Substitutions in an antibody Fv against a cytochrome C biogenesis protein

The starting design is an antibody Fv modelled against a cytochrome C biogenesis protein from Flavobacteriaceae, with its VH loops lying across the target's strands and neighbouring loops. All structures and outcomes here are computed, and none has been measured.

Target sequence: MNKLSLIILIVIFISCKNESKNPESNEENVKSEILSSNSNKEKVKTNTSLKIVEPVKWTTKTNQISETDYELIIVANIEDDYHLYSQKVPENGPLPTVFIFEENDDYDLVGTTSEEEGRTTHDPTFDMEIKSFKNKAVFKQLVKMKKKNSKIMAEIEFMSCNDSQCLTGYSDIEFQI

Starting design: VH: QVQLQESGPGLVKPSETLSLTCTVSGFSVSNANLHWVRQAPGKGLEWLGVIYNSGETNYNTPFTSRLTISVDTSKNQFSLKLSSVTAADTAVYYCARGTLRMDNHWGQGTLVTVSS VL: EIVLTQSPDFQSVTPKEKVTITCRASQSVQFDLHWYQQKPDQSPKLLIKHATELVSGIPSRFSGSGSGTDFTLTINSLEAEDAATYYCQQLFQPPWTFGQGTKLEIK

Predicted starting complex, target first:
């Protein structure tokens, strides 16, 4: 099920399957869904676009190592002016990237999710040295399958920032083995 | 079946350290984000902090100097230590498994009274 | 940090009435807001996640609406068992703050 990933696509995020719908707040959004309104000659220009802020798009693939062992590959595609934080961040720093795999009897996780080297630099928002990624980040998780033709589901939680804002996000991903 | 259960002393003296353990079943503490929340008698809920599956922590601002959350994977437990307590720390303490999306799993809560 | 202000703090209501509880955030939390019900001597119970999504097993008389800074929990046709304190919580930006609570009592 990837609709949760699509749902996170929108800052106003509603799942159709897990998460829902599009609520609409009338505060900031009053004009956004409006309107249009009147052909009245006021020449009112409704400047309402819902701003979809989706700084990270997640894609997945698998690499079979043996009959039972697979490498799950998770790729973050990061918008140009944003960065994504590592799974390990300083105490009281940003939210780390977190991978939570649904547990069941079909497979075992082997070790933890790995990440590439990234870049550790001073982060002016948090005033500390923090490991992060730009453009693309690759994460890998080893699994040992106990049952063939199984689906592995995981949830990703993350924080991504640019010079103007920090956003938390989440995505559901799946792997078909 | 996911379950969380708080345990620890119900009475702690002022200036000492409040120490609680949450024992979990139905999931591994290393595959979850784990929270502590408290509620003073007659008051609302107060988020204290989280420990992520990576071992990193994030604490609510008033508690950054007194709070420690840690995990013991061998016992499938996580813990809270709150140092230098006062009567204002008297509360029911809850452990919870929480994420941005999926969790409504809370322990039943345990009352800790700070009194001489 | 993001402050959540609920309204009202307390409401005495008659069964079968429609009840509306609001939660206002000091800055946008998008849709990352949960609603909880807490009965005396119990842990909080999640009713609504992500502002509008009813949790499985929760009666359909509960609904949530709103986004950004203004959110509403609605109970259509209140039942006696709905007497409780209700909390909103934002999960947009740490710390994961709660509102101060709204206590509902039955007249």

Residues are numbered sequentially along each chain, and those marked VH or VL belong to the binder. VH Asn33, VH Thr99 and the backbone of VH Leu100 hydrogen-bond to target Glu157, while VH Arg101 pairs with target Glu155 and Asp172. Target Leu95 lies against VH Tyr52, VL Pro94 and VL Trp96. This design is the current lead until a mutant outranks it.

What happens with VH N53M and N58F in CDR-H2, together with VH L100F in CDR-H3?

Result: The mutant is a far poorer predicted binder, with no reliable pose. Methionine cannot reproduce the hydrogen bond from VH Asn53 to the backbone of target Phe99, and phenylalanine adds bulk where VH Leu100 fits against target Glu157 and Tyr170. VH Asn58, which grazes target Asn92 and Gly93, also grows. Crowding is plausible, but no single substitution can be blamed.

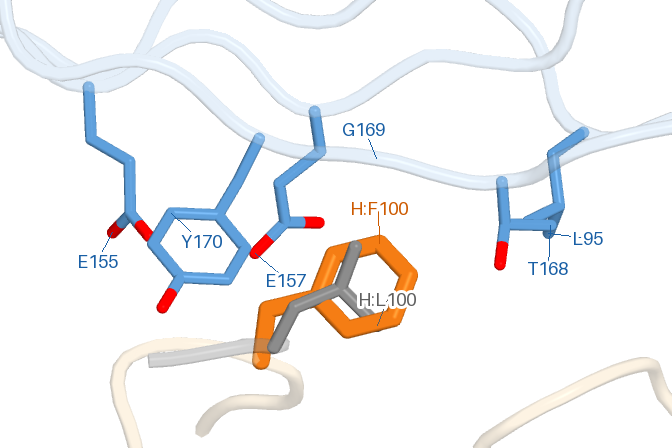
VH L100F near target Leu95, Glu157 and Tyr170, with the old side chain gray, the new one orange and target residues blue. The close-ups each come from a single predicted structure, whose polar contacts are dashed; a bond that most other predictions lack is treated as absent in the text.

How does the design respond to VH T99Y and L100H, plus VL E53P in CDR-L2?

Result: It is predicted to bind worse. The pose shifts, and both CDR-H3 hydrogen bonds to target Glu157 disappear. VH Tyr99 only skims the surface, VH His100 rests on target Glu155, and VH Arg101 leaves target Tyr170. VL position 53 has no steady contact either way. The new rings may fit poorly around Glu157.

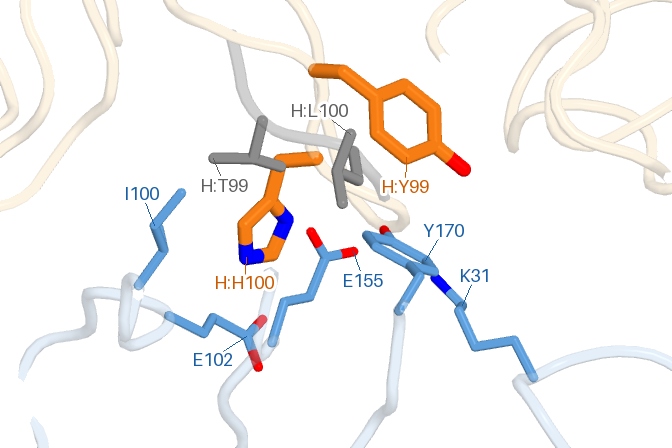
VH T99Y and L100H near target Ile100, Glu155 and Tyr170, with the old binder overlaid on the new pose.

What about VH N33H alone, in CDR-H1?

Result: This is expected to reduce affinity sharply. VH Asn33 hydrogen-bonds to target Glu157, and with histidine there the complex cannot be placed reliably. Histidine can also donate hydrogen bonds, so its size or geometry is the likelier problem.

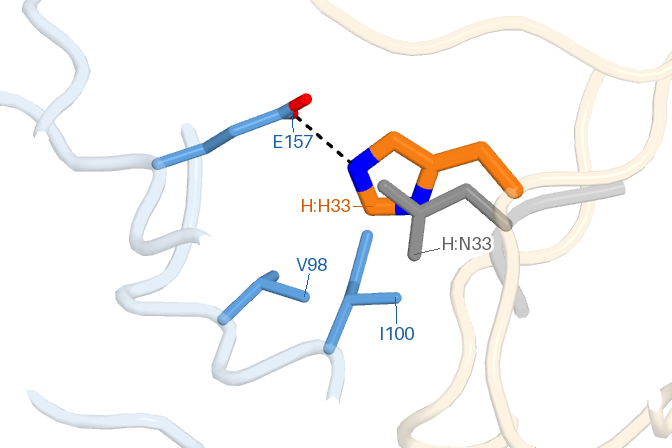
VH N33H beside target Val98, Ile100 and Glu157.

Suppose we combine VH R101D with VL F31V in CDR-L1?

Result: The pair is expected to hurt badly, and no dependable pose emerges. Aspartate puts a negative charge where VH Arg101 forms salt bridges with target Glu155 and Asp172, which suggests repulsion. Valine also removes the VL Phe31 ring that lies along target Val11 to Ile14, so the causes are entangled.

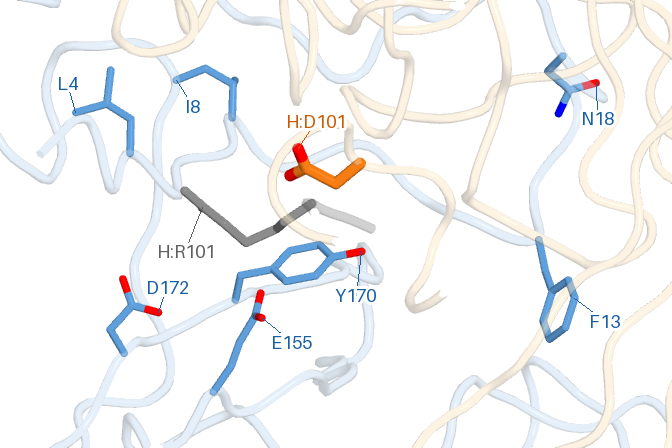
VH R101D near target Glu155, Tyr170 and Asp172.

Where do VH R101T, VL F31S and the framework substitution VL K49H take us?

Result: This mutant is predicted to bind much more weakly, and its placement is uncertain. Threonine is neutral and cannot replace the salt bridges of VH Arg101, while serine gives up the hydrophobic surface of VL Phe31. VL Lys49 has no steady target contact to lose, though an indirect effect is possible.

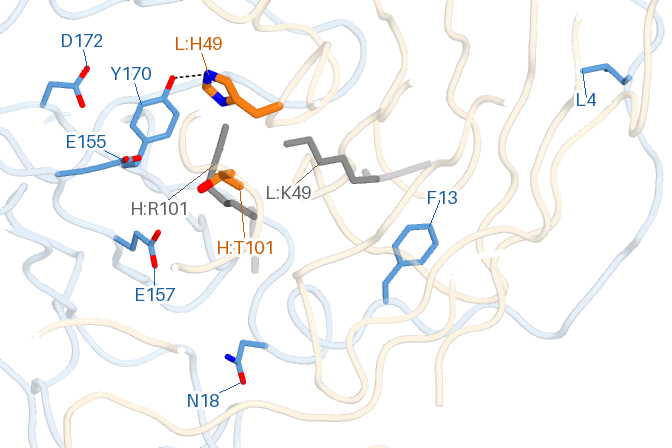
VH R101T and VL K49H with target Glu155, Glu157, Tyr170 and Asp172.

What would you expect from VH N31V in CDR-H1 with VL F31T?

Result: The mutant is a poorer predicted binder, without a trustworthy pose. Valine cannot make the hydrogen bonds that VH Asn31 offers to target Glu103 and the backbone of target Phe101. Threonine removes the aromatic packing of VL Phe31 at the same time, so this pair cannot tell us which loss matters.

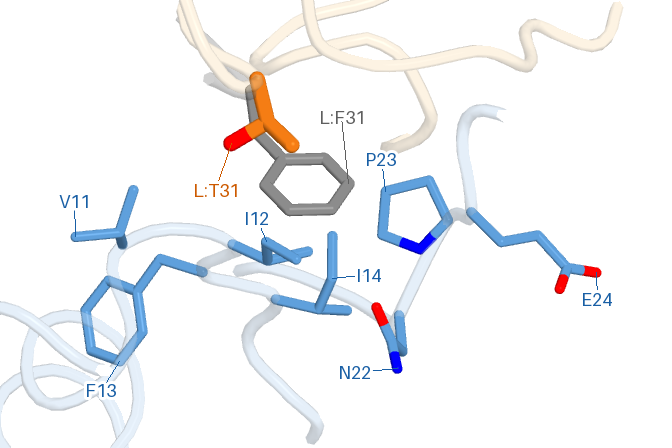
VL F31T overlaid on the earlier pose, near target Val11, Ile12, Phe13 and Ile14.

How do VH F27H in CDR-H1 and VH R101K fare together?

Result: Predicted binding is about the same, and the current lead stays. In a shifted pose, VH Lys101 lacks the salt bridges and only brushes target Glu157 and Tyr170. Meanwhile VH His27 settles against target Glu103, and VH Asn53 against target Ile100. These gains may offset the loss, and keeping a positive charge near an acidic patch may also count.

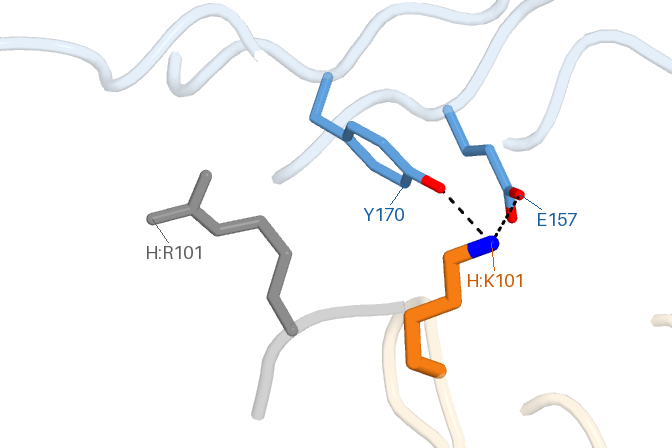
VH R101K near target Glu157 and Tyr170, with the old binder overlaid on the new pose.

What does VH T99I do by itself?

Result: It is predicted to bind far worse, leaving no credible pose. VH Thr99 both touches and hydrogen-bonds to target Glu157. Isoleucine exchanges the hydroxyl for a larger nonpolar group, probably an awkward neighbour for a carboxylate.

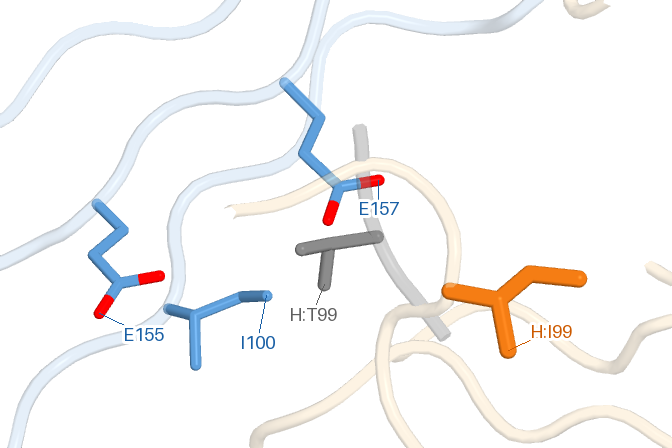
VH T99I beside target Ile100, Glu155 and Glu157.

And if we make VH N31I, VH T99A and VL F31N at once?

Result: A large drop in affinity is expected, and the pose is unresolved. The substitutions remove the side chains that bond to target Phe101, Glu103 and Glu157, along with the ring lying against target Val11 to Ile14. The losses may add up, but their shares are unknown.

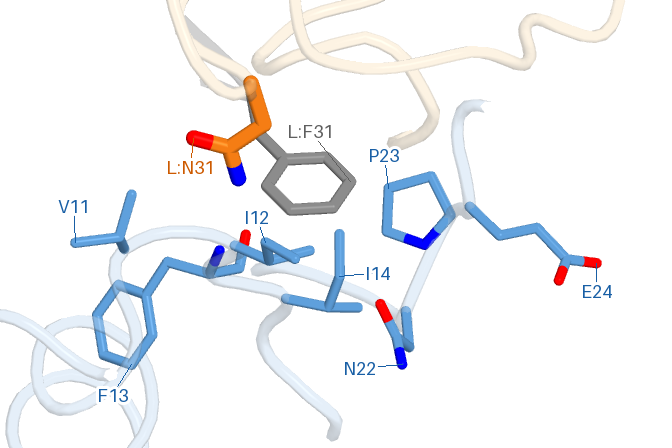
VL F31N overlaid on the earlier pose, near target Val11 to Ile14.

What follows from VH S54N alone, in CDR-H2?

Result: The mutant is predicted to bind more weakly. VH Ser54 lightly touches target Gln87 and Lys88, whereas asparagine hydrogen-bonds to the Gln87 backbone as the pose shifts. The contacts do not explain the decline, a reminder that an added hydrogen bond need not be a net gain.

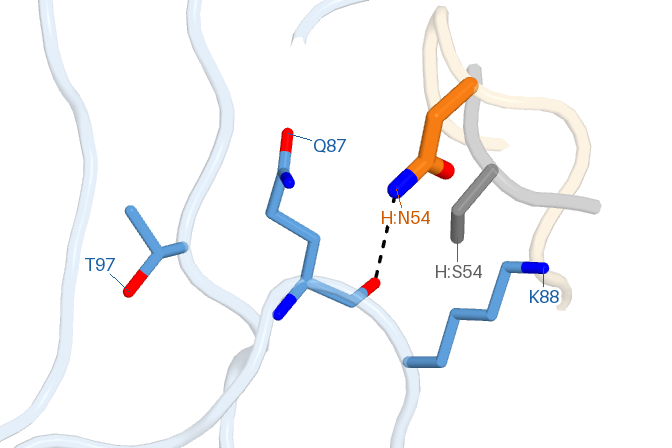
VH S54N near target Gln87, Lys88 and Thr97.

What if VH S54N comes with VL Q30N and F31T in CDR-L1?

Result: This is a better predicted binder, and all three substitutions enter the current lead. Where VL Gln30 grazes target Leu167, the shorter Asn30 hydrogen-bonds to the backbone of target Cys166, in a strand. VL Thr31 has no steady contact, VH Asn54 makes only glancing ones, and the pose shifts enough to break the bond from VH Asn33 to target Glu157.

The new backbone bond is an attractive explanation, since the other two substitutions have each appeared in poorer predicted binders. Still, no mutant isolates VL Q30N, so the credit belongs to the combination.

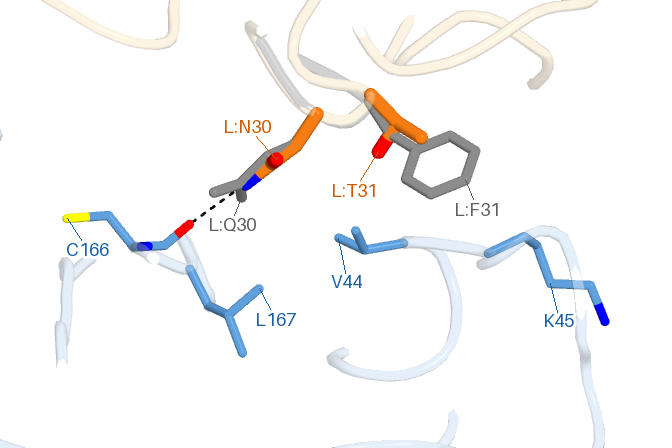
VL Q30N and F31T near target Lys45, Cys166 and Leu167, with the old binder overlaid on the new pose.

What comes of VH N53P together with VL P94L in CDR-L3?

Result: The mutant is predicted to bind much more tightly and becomes the current lead. VH Pro53 trades a hydrogen bond to the target Phe99 backbone for nonpolar contact with target Val98. VL Leu94 keeps the contact with target Leu95 and also reaches target Asn92.

As the pose adjusts, VH Asn33 regains its bond to target Glu157, VH Asn58 bonds to target Glu91, and VL Pro95 meets target Asn92, although VL His50 no longer rests on target Tyr170. Proline restricts the backbone, so adding one and removing another may reshape both loops to suit this surface. Their separate effects are unknown.

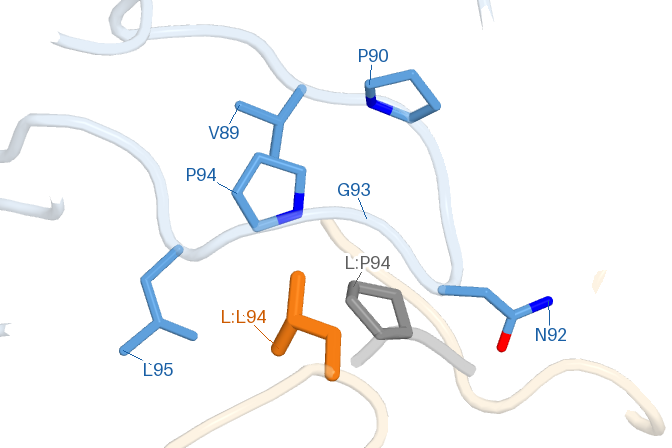
VL P94L beside target Asn92, Gly93, Pro94 and Leu95.

How does CDR-H2 take VH Y52P, E56R and N58T?

Result: These are expected to hurt greatly, and no convincing pose remains. Proline removes the VH Tyr52 ring from target Pro96 and Val98. Arginine reverses the charge of VH Glu56 beside target Lys88, and threonine may not reach the partners of VH Asn58, target Glu91 and the Val89 backbone. Any of these could contribute.

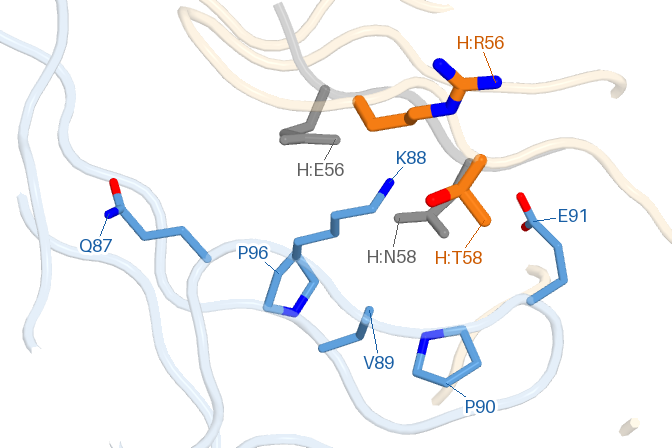
VH E56R and N58T overlaid on the earlier pose, near target Lys88, Val89 and Glu91.

What is your guess for VH E56T and T99A with VL Q93R in CDR-L3?

Result: Expected affinity is essentially unchanged, so none is carried forward. VH Thr56 loosens the contact with target Lys88. VH positions 99 and 100 lose their hydrogen bonds to target Glu157, but in the shifted pose VH Leu100 gains target Thr168. VL Arg93 stays against target Phe126 and adds a bond to the target Asn92 backbone. Gains may balance losses, and the VH Thr99 hydroxyl appears dispensable in this setting.

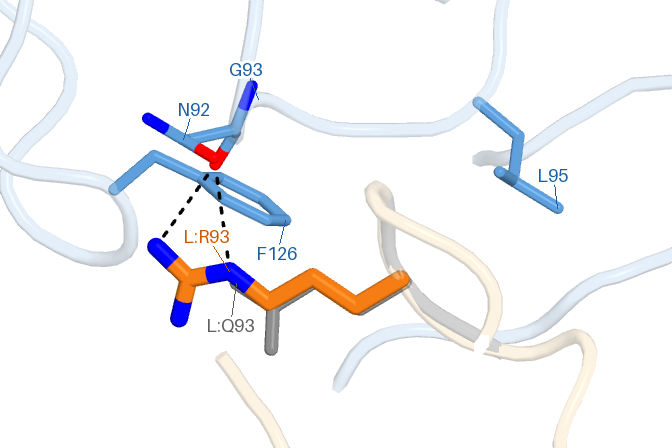
VL Q93R near target Asn92, Gly93, Leu95 and Phe126.

What is the effect of VL L91T alone, in CDR-L3?

Result: It is expected to enhance affinity, and it joins the current lead. Leucine and threonine both make only marginal contact with target Leu95, so direct contacts do not account for the gain. The pose shifts, perhaps because the smaller, more polar side chain lets the loop settle differently.

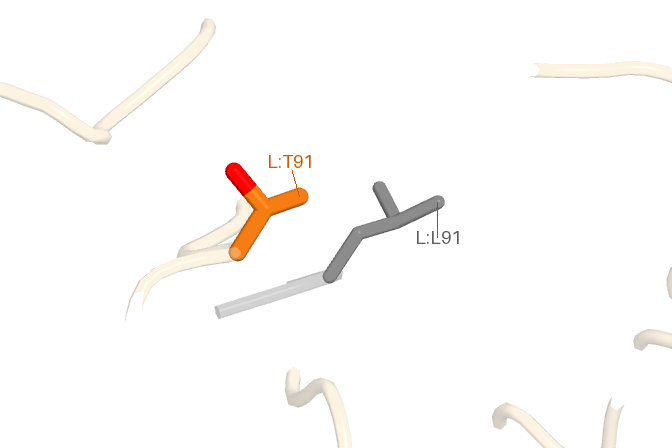
VL L91T, with no target residue close enough to be drawn.

How do VL T91I, Q93S and L94Q compare with the current lead?

Result: The mutant is predicted to bind worse and is set aside. VL Ser93 retains little of the contact with target Phe126, and polar VL Gln94 only skims target Leu95, where leucine sits snugly. VL Ile91 remains marginal, and the shifted pose loses the bond from VH Asn58 to target Glu91. Looser CDR-L3 packing is a reasonable inference, though the substitutions cannot be separated.

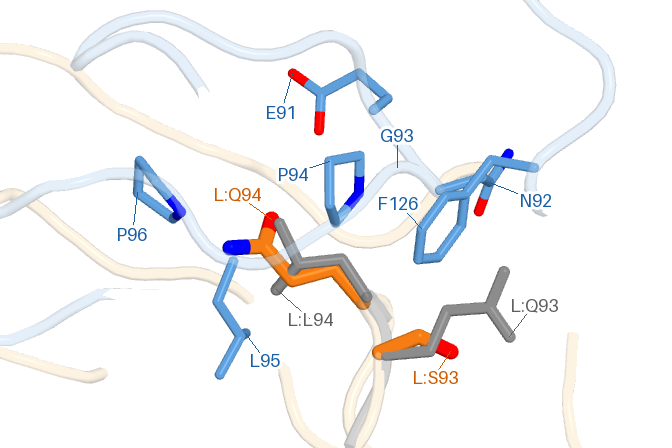
VL Q93S and L94Q near target Glu91, Leu95 and Phe126, with the old binder overlaid on the new pose.

The best design overall carries VH N53P and S54N with VL Q30N, F31T, L91T and P94L. It has a confidently modelled interface and is a far better predicted binder than the start.

Final design: VH: QVQLQESGPGLVKPSETLSLTCTVSGFSVSNANLHWVRQAPGKGLEWLGVIYPNGETNYNTPFTSRLTISVDTSKNQFSLKLSSVTAADTAVYYCARGTLRMDNHWGQGTLVTVSS VL: EIVLTQSPDFQSVTPKEKVTITCRASQSVNTDLHWYQQKPDQSPKLLIKHATELVSGIPSRFSGSGSGTDFTLTINSLEAEDAATYYCQQTFQLPWTFGQGTKLEIK

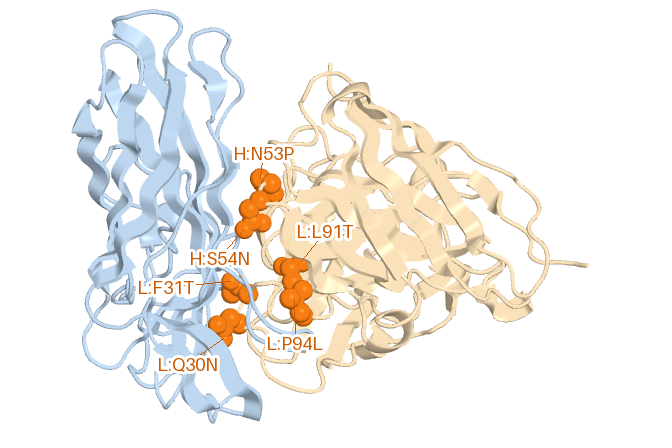
The final complex, with the target pale blue, the binder pale orange and side chains that differ from the start as orange spheres.

So what does this target want from a binder? Around target Glu157, the predictions favor compact residues, VH Asn33 and Thr99, with VH Leu100 supplying packing and a backbone hydrogen bond. Near target Glu155 and Asp172 they favor a positive charge at VH position 101, where arginine makes salt bridges and lysine is tolerated in one combination.

Over target Leu95, Pro96 and Val98, they favor hydrophobic surfaces from VH Tyr52, VH Pro53 and VL Leu94. Short amides suit the surrounding polar groups, with VH Asn58 bonding to target Val89 and Glu91, and VL Asn30 to target Cys166. VH Glu56 lies against target Lys88 and VL Gln93 against target Phe126. Threonine is preferred to leucine at VL position 91, and VL position 31 can do without an aromatic ring.

The clearest things to avoid, each predicted from a single substitution, are histidine at VH position 33 and isoleucine at VH position 99. With less certainty, because the substitutions come in groups, the predictions also disfavor rings at VH positions 99 and 100, loss of the positive charge at VH position 101, replacing VH Tyr52 and Asn58, and a polar side chain at VL position 94.